Mutations at a modelled antibody interface with CutA

The site on the divalent-cation tolerance protein CutA from Nitrobacteraceae poses a mixed chemical problem. Its helices set aliphatic side chains among charged ones, while neighbouring strands and loops present aromatic rings, carboxylates and backbone groups. An antibody Fv must cover the nonpolar surface without leaving buried polar groups unpaired. All structures and binding outcomes here come from computed predictions, not measurements.

Target: MDQGEACVVMVTAPNKEEAERLAVATLEARLAACVQIQAITSHYWWDGKITSDAEQLLLFKTLPTKFAALRDLITSLHSYDTPEIIQLPVTAGAEKYLGWIRRETGA

Starting Fv: VH: QVQLVQSGAEVKKPGASVKVSCKGSGYTDPTIVIHWVRQAPGQRLEWIGEILPSVSMAKYNQKFKGRVTLTVDISASTAYMELSSLRSEDTAVYYCARNLEGNASVPAIWGQGTLVTVSS VL: DVVMTQSPLSLPVTPGEPASISCRSSQSLLRPKGKIQLNWYLQKPGQSPQLLIYGASNRASGVPDRFSGSGSGTDFTLKISRVEAEDVGVYYCMQSNYDPPTFGQGTKVEIK

Here is the predicted structure of the unmutated complex.
């Protein structure tokens, strides 16, 4: 039986300083239990051209009930006009880890 | 509406420090950013730095590197800007400003300003 | 630092007439995925700055619709469609796309 719903929220940031600011602010607000940051290379269309950027990918381990507040905080601090903020459901996980997510987000 | 109330005018000698206070509300709200900006007589506005009060995370204009410290006292709902090793060119009105709702990078609600005069 | 250059620096106006203020950045504020973070402020005599426009074109709450902002890239404009006596003061543009955020030198608007 699922011990409760968890999710991973994916966010990209333009650089490490902004990524770390987003991580600390959201953790202190208890909107995530963990924020993992990974350097990535992104390819996308912009101004009629395929553009390539180095970015930071953030993975937030949190609950669906926290998504709206998490999105709003990230949007407020984010330098992008339309930041990537997407929720992925966790369909299964180790019970102790899922329990930890709930505890650290005040569930 | 949000209001920011700053400490009163100060007269300082070169080499001293000044600590300007900025009393507001909502400093536990993680969306709140307090900007600090100064304006020397007849000059343009100059950004000093900003702090996220909820987490005490500050960012500074490199021009002031090593001389400015931004802090917050959550229980007093007060942010502080301390500028050390004062020089006569630091004479200015110092403002705090709270960000626009939903946009951390836009100073929107400004305190009344604090005149700091540095003279020998 | 990104230099913000305003033109004109002094703008005498007649009430009821339009006014236009230019702001130019030394670097484009148009970045891939980025917001345009160009703001306009009015500082009335003896007062703190007040926000008029953010994001180049969005009026702040309570700002009359005679104020409008436009522009992208390096060139930005603040327009006042019909100047009123209460509009006197110094207007500043500000960019916050690049660290540190920087202001223009100001445009003094006064009734002639």
């Amino acid at each position: 039986m699922d011990q409760g719903e968890a999710c991973v929220v994916m966010v990209t940031a333009p650089n490490k300083e902004e990524a770390e600011r987003l991580a600390v602010a959201t953790l202190e607000a208890r909107l995530a239990a963990c924020v993992q940051i990974q350097a990535i290379t992104s390819h996308y269309w912009w101004d009629g051209k395929i553009t390539s950027d180095a970015e930071q990918l953030l993975l937030f381990k949190t609950l669906p009930t926290k998504f709206a507040a998490l999105r709003d905080l990230i949007t407020s601090l984010h330098s992008y006009d339309t930041p990537e903020i997407i929720q992925l459901p966790v369909t299964a996980g180790a019970e102790k880890y899922l329990g930890w997510i709930r505890r650290e987000t005040g569930a | 509406q949000v209001q920011l109330v700053q400490s009163g005018a100060e007269v300082k000698k070169p080499g001293a420090s000044v600590k300007v206070s900025c009393k507001g509300s909502g400093y536990t709200d993680p969306t709140i950013v307090i900007h600090w900006v100064r304006q020397a007589p007849g000059q343009r506005l100059e950004w000093i730095g900003e702090i996220l009060p909820s987490v005490s995370m500050a960012k500074y204009n490199q021009k002031f590197k090593g001389r400015v410290t931004l802090t917050v006292d959550i229980s007093a709902s007060t942010a502080y800007m301390e500028l050390s090793s004062l020089r006569s060119e630091d004479t200015a009105v110092y403002y705090c400003a709270r960000n626009l709702e939903g946009n951390a990078s836009v100073p929107a609600i400004w305190g009344q300003g604090t005149l700091v005069t540095v003279s020998s | 630092d990104v230099v913000m250059t305003q033109s004109p620096l002094s703008l005498p106006v007649t009430p009821g007439e339009p006014a236009s203020i230019s702001c130019r950045s030394s670097q484009s504020l148009l970045r891939p995925k980025g917001k345009i973070q160009l703001n306009w402020y009015l500082q009335k005599p003896g007062q703190s700055p007040q926000l008029l426009i953010y994001g180049a074109s969005n009026r702040a709450s309570g700002v009359p619709d005679r104020f409008s902002g436009s522009g992208s890239g390096t060139d930005f404009t603040l327009k006042i469609s019909r100047v009123e006596a209460e509009d006197v003061g110094v207007y500043y543009c500000m960019q916050s796309n690049y660290d540190p955020p920087t202001f223009g030198q100001g445009t003094k608007v006064e009734i002639k």

Numbering is sequential along each chain and follows no antibody scheme. Each trial mutates the template, the best design so far, and is compared with it.

Trial 1 makes heavy-chain G102H in CDR-H3, where the glycine grazes target T75 and S76. The variant scores level with the template and is not kept. Histidine only brushes S76, so its ring appears to find no useful partner.

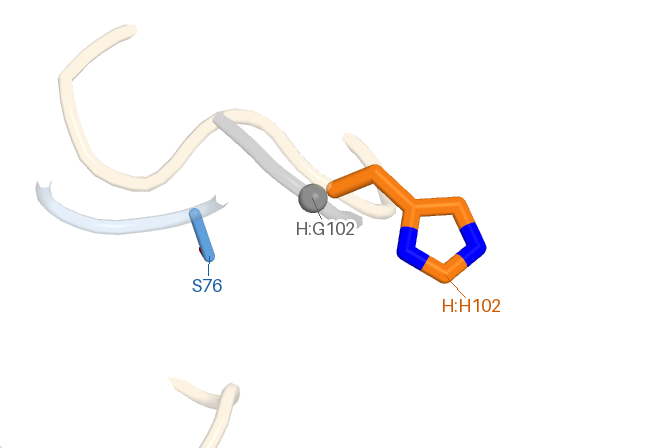
Heavy-chain G102H beside target S76, with the old residue in gray, the new in orange and the target in blue. These views use one predicted model apiece and draw its polar contacts as dashes; the text follows the consensus of the predictions, so the two can differ.

Trial 2 introduces light-chain P101G at a CDR-L3 proline with no lasting target contact. The result is essentially unchanged, and the template stays. Glycine also makes no steady contact, and heavy-chain L52 loses its packing against target R21 at no evident cost.

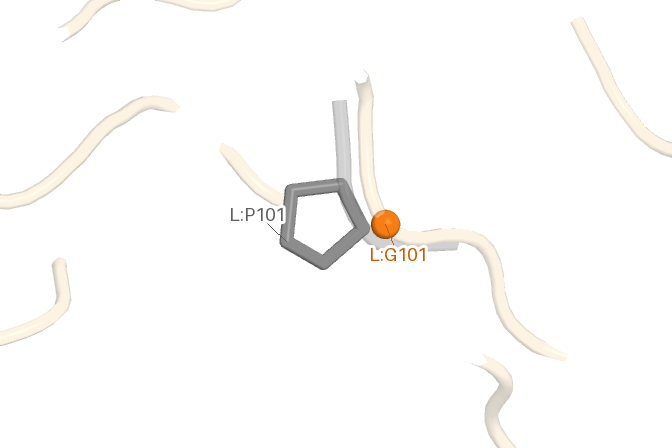
Light-chain P101G, with no target residue near enough to draw.

Trial 3 pairs heavy-chain E50D with light-chain K33Y. E50, in CDR-H2, forms a salt bridge with target R21. K33, in CDR-L1, lies against target Y44 and Y80, forms a salt bridge with E55 and shares a backbone hydrogen bond with D81. The pair scores below the template. Aspartate keeps the R21 bridge, and tyrosine keeps the Y44 and D81 contacts but loses E55 and Y80. Heavy-chain L52 also leaves target R21 and L77, and light-chain K35 loses its backbone bond to target S79. The missing charge pair is a plausible cause, though neither mutation is isolated.

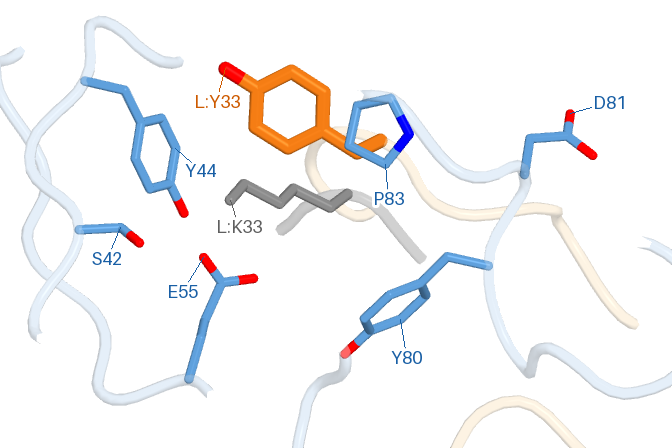
Light-chain K33Y among target Y44, E55, Y80 and D81.

Trial 4 combines heavy-chain L52I with light-chain R31G. The CDR-H2 leucine rests on target R21 and L77, while the CDR-L1 arginine skims W46. This variant scores below the template. Isoleucine makes only faint contact with target A25 and L77, perhaps because branching nearer the backbone fits these helices less well. Glycine still skims W46, but light-chain L30 and P32 lose their packing on target W46 and Y44, respectively. Either mutation could be responsible.

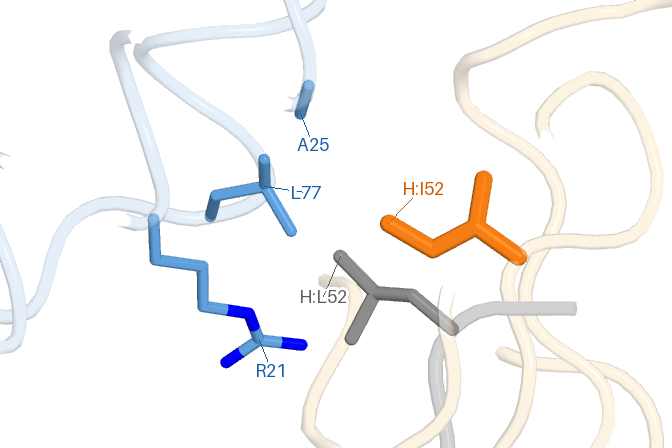
Heavy-chain L52I with target R21, A25 and L77.

Trial 5 makes heavy-chain N103L at a CDR-H3 asparagine in marginal contact with target S76. It scores above the template and replaces it. Leucine is just as marginal, but heavy-chain A104 gains a backbone hydrogen bond to target S76 and heavy-chain M57 meets target A25, while some packing elsewhere lapses. The benefit may be indirect, arising from how the loops settle.

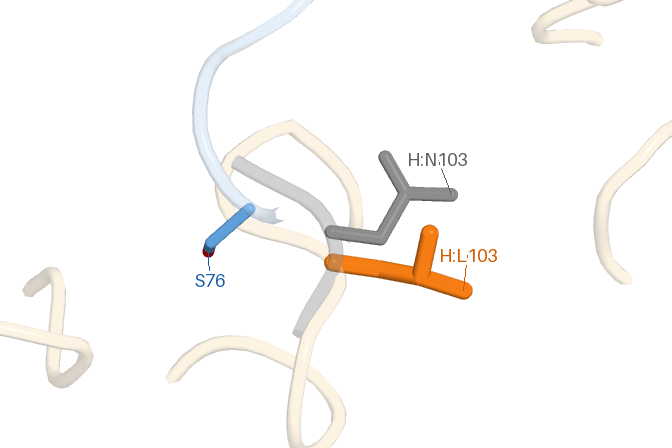
Heavy-chain N103L next to target S76.

Trial 6 introduces light-chain P32R/K33S. The proline sits against target Y44 and W46, beside the lysine that engages Y44, E55, Y80 and D81. The variant scores far below the template. The complex cannot be modelled reliably, so its new contacts are unknown. Proline restrains a loop and offers aromatic rings a nonpolar face, while serine lacks lysine's reach and charge, so the pair probably removes an anchor.

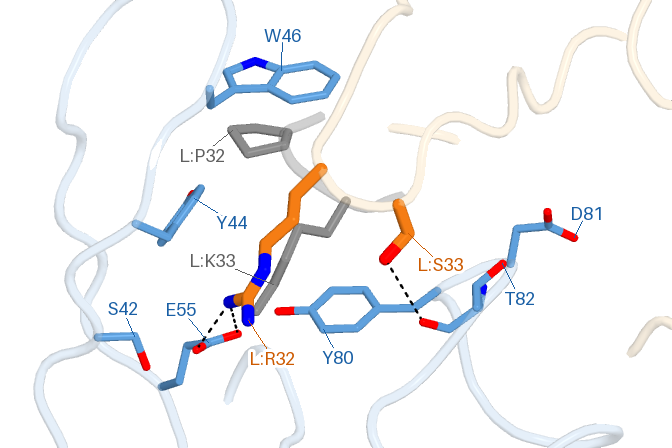
Light-chain P32R/K33S with target Y44, W46, E55, Y80 and D81.

Trial 7 tests heavy-chain L103D, replacing the leucine that brushes target S76. The two designs score about alike, and leucine stays. Aspartate makes the same faint contact, suggesting that hydrophobicity is not what matters here.

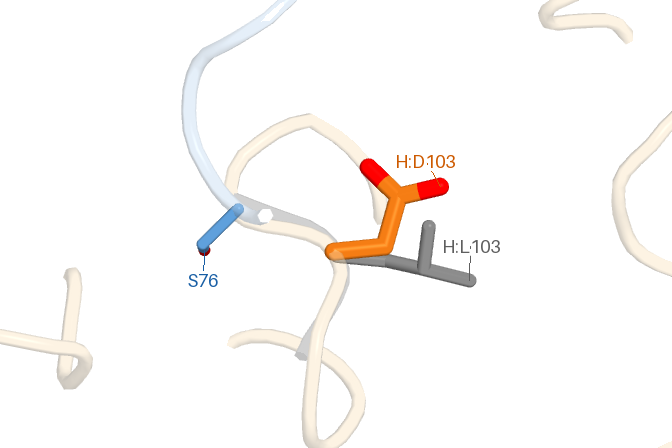
Heavy-chain L103D next to target S76.

Trial 8 joins heavy-chain L103D to light-chain R31L/G34Y. The old residues make only glancing contacts: leucine with target S76, arginine with W46, and glycine with S79, Y80 and D81. The combination scores above the template, and all three mutations carry forward. Aspartate and the new leucine remain peripheral, whereas tyrosine packs against target P14, S79 and Y80. Heavy-chain packing also shifts, with L52 regaining target R21 and releasing L77. A broad ring covering surface that glycine leaves open is the likeliest explanation, although G34Y is not tested alone.

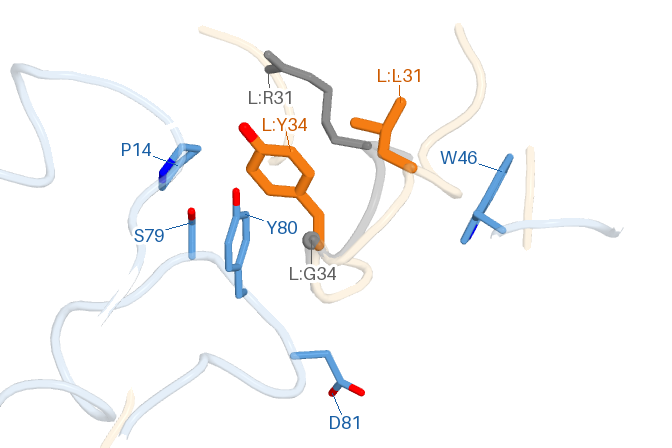
Light-chain R31L/G34Y with target P14, W46, S79, Y80 and D81.

Trial 9 combines heavy-chain A108D, at a CDR-H3 position without steady target contact, with light-chain Q37R, where glutamine just reaches target S79. It scores below the template. Aspartate finds no target partner. Arginine hydrogen-bonds to the backbone of target H78 and packs against S79, while light-chain K35 loses its own S79 packing. The arginine may therefore displace an existing contact as it adds its own.

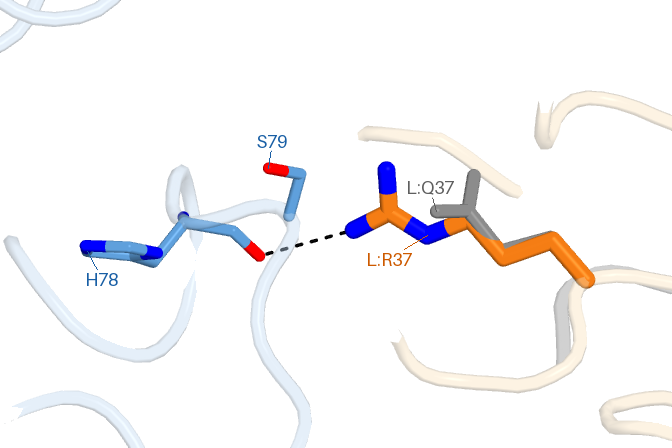
Light-chain Q37R beside target H78 and S79.

Trial 10 makes heavy-chain A108D alone, at the same noncontacting alanine. It scores on a par with the template and is set aside. Aspartate again stays off the target, which points to light-chain Q37R, alone or in combination, as the source of the preceding decline.

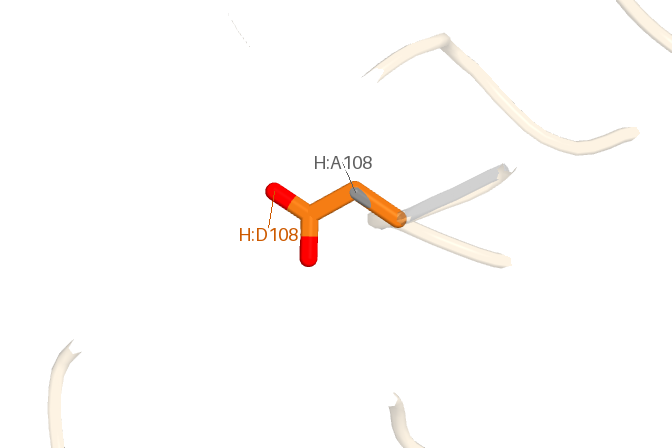
Heavy-chain A108D, with no target residue within drawing range.

Trial 11 combines heavy-chain D29S/T31G in CDR-H1 with light-chain Q37R. The aspartate has no stable contact, the threonine lies against target L73 and S76, and the glutamine grazes S79. The variant scores about even with the template, which stands. Serine makes no steady contact, and glycine only skims L73 and S76. Arginine again engages target H78 and S79 as light-chain K35 loses its S79 packing. The heavy-chain mutations may offset a cost from the arginine.

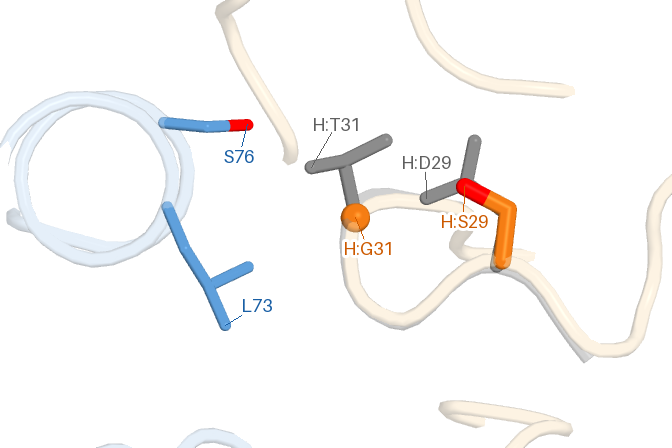
Heavy-chain D29S/T31G with target L73 and S76.

Trial 12 makes heavy-chain T31G/P53V, changing the threonine on target L73 and S76 and a CDR-H2 proline with no persistent contact. Scoring above the template, this design takes its place. Glycine lightly touches target L73, S76 and L77, and valine stays off the target. Heavy-chain L52 recovers target L77, while heavy-chain K59 stops packing on target E17. The loops may seat more comfortably, but L77 packing also returns in trial 10 without benefit, so the contacts do not fully explain the gain.

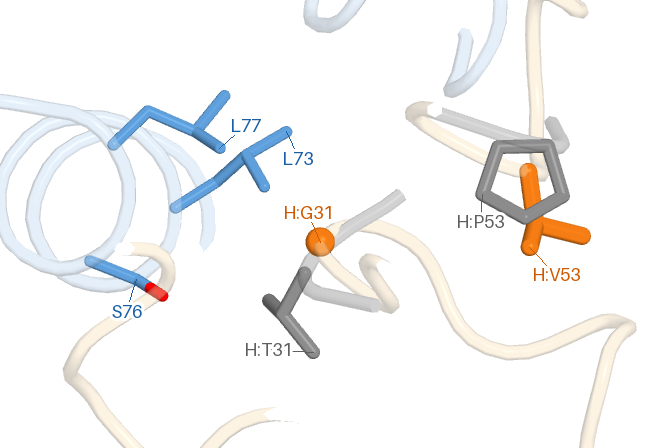
Heavy-chain T31G/P53V with target L73, S76 and L77.

Trial 13 pairs heavy-chain G102N with light-chain K33R. The glycine grazes target T75 and S76, and the lysine holds Y44, E55, Y80 and D81. The result is comparable to the template, and neither mutation is kept. Asparagine merely brushes S76. Arginine reproduces the lysine's contacts, probably because it too offers a long stem for the rings and a positive tip for the carboxylate.

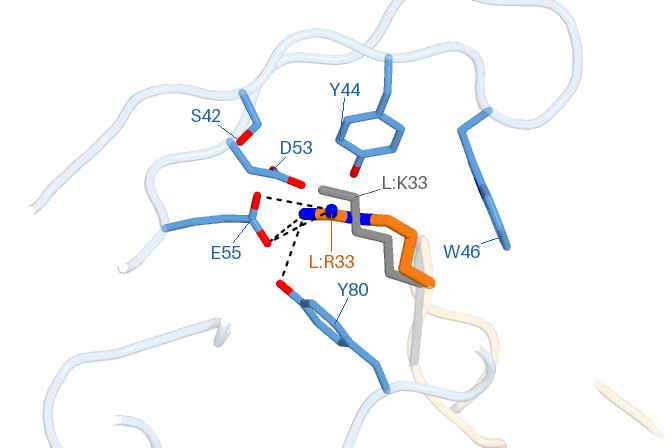
Light-chain K33R among target Y44, W46, D53, E55 and Y80.

Trial 14 combines heavy-chain P107L with light-chain K33R/A60F. The lysine has the same partners as before, while the CDR-H3 proline and CDR-L2 alanine have no steady ones on the target. This design scores level, leaving the template in place. Leucine and phenylalanine stay off the interface. Arginine adds a salt bridge to target D53 and a hydrogen bond to Y80, whose value may be cancelled by the cost of shedding water or by the other mutations.

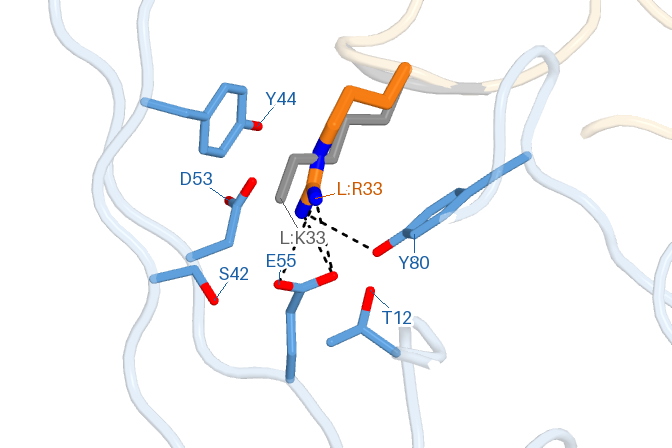
Light-chain K33R with target Y44, D53, E55 and Y80.

Trial 15 joins heavy-chain P30I to light-chain Y34L/Q37H. The proline rests on target L73, the tyrosine covers P14, S79 and Y80, and the glutamine skims S79. The variant scores below the template. Isoleucine adds packing on target A29 and histidine bonds to the S79 backbone, but leucine misses P14 and light-chain K35 loses its S79 packing. Reduced coverage of these target loops may outweigh the additions, though the mutations cannot be separated.

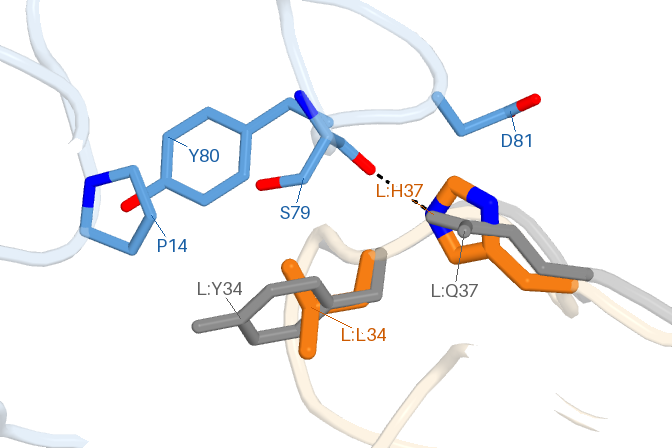
Light-chain Y34L/Q37H with target P14, S79, Y80 and D81.

Trial 16 makes heavy-chain G102F at the glycine bordering target T75 and S76. It scores much the same as the template and is not adopted. Phenylalanine only grazes those residues, suggesting, as histidine and asparagine do, that this position has no pocket to fill.

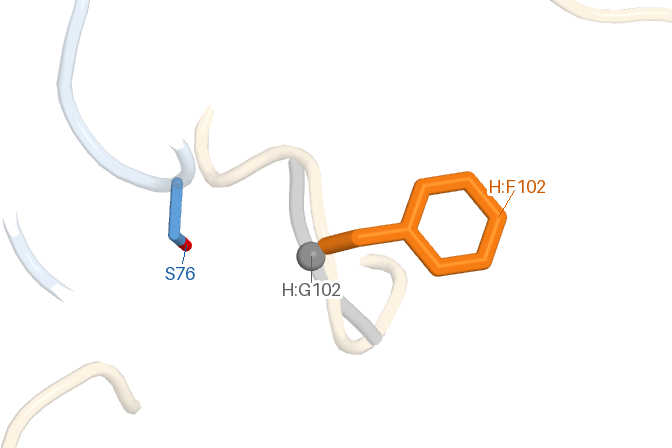
Heavy-chain G102F beside target S76.

The best design comes from trial 12 and carries heavy-chain T31G/P53V/N103D and light-chain R31L/G34Y. It scores far above the starting Fv, and its interface is predicted with confidence.

Final Fv: VH: QVQLVQSGAEVKKPGASVKVSCKGSGYTDPGIVIHWVRQAPGQRLEWIGEILVSVSMAKYNQKFKGRVTLTVDISASTAYMELSSLRSEDTAVYYCARNLEGDASVPAIWGQGTLVTVSS VL: DVVMTQSPLSLPVTPGEPASISCRSSQSLLLPKYKIQLNWYLQKPGQSPQLLIYGASNRASGVPDRFSGSGSGTDFTLKISRVEAEDVGVYYCMQSNYDPPTFGQGTKVEIK

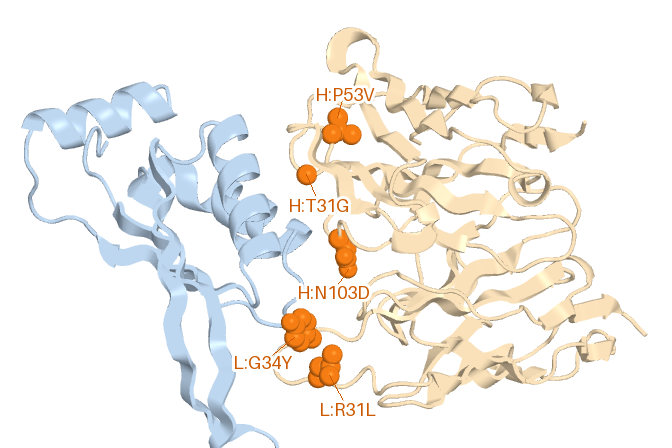
The final complex, with the target in pale blue, the binder in pale orange and side chains that differ from the start as orange spheres.

The predictions favor a binder whose CDR-L1 grips the target's aromatic and acidic patch. Light-chain P32 lies on target Y44 and W46, and a long cation at light-chain 33, lysine or arginine, pairs with target E55. Tyrosine at light-chain 34 spans target P14, S79 and Y80, while light-chain K35 bonds to the backbone of target H78 and S79. On the helices, the models favor an acid at heavy-chain 50 facing target R21, nonpolar packing from heavy-chain P30, L52, V55 and M57, and a backbone bond from heavy-chain A104 to target S76. Heavy-chain G31 and V53 are favored as a pair, leucine and aspartate serve equally at heavy-chain 103, and heavy-chain 102 tolerates varied side chains.

The changes to avoid are inferred from combined mutations. The predictions disfavor designs that remove the positive charge at light-chain 33, especially together with the preceding proline, or that pull heavy-chain 52 away from both target R21 and L77. They also argue against giving up the ring at light-chain 34, or adding polar contacts at light-chain 37 at the expense of packing by light-chain K35.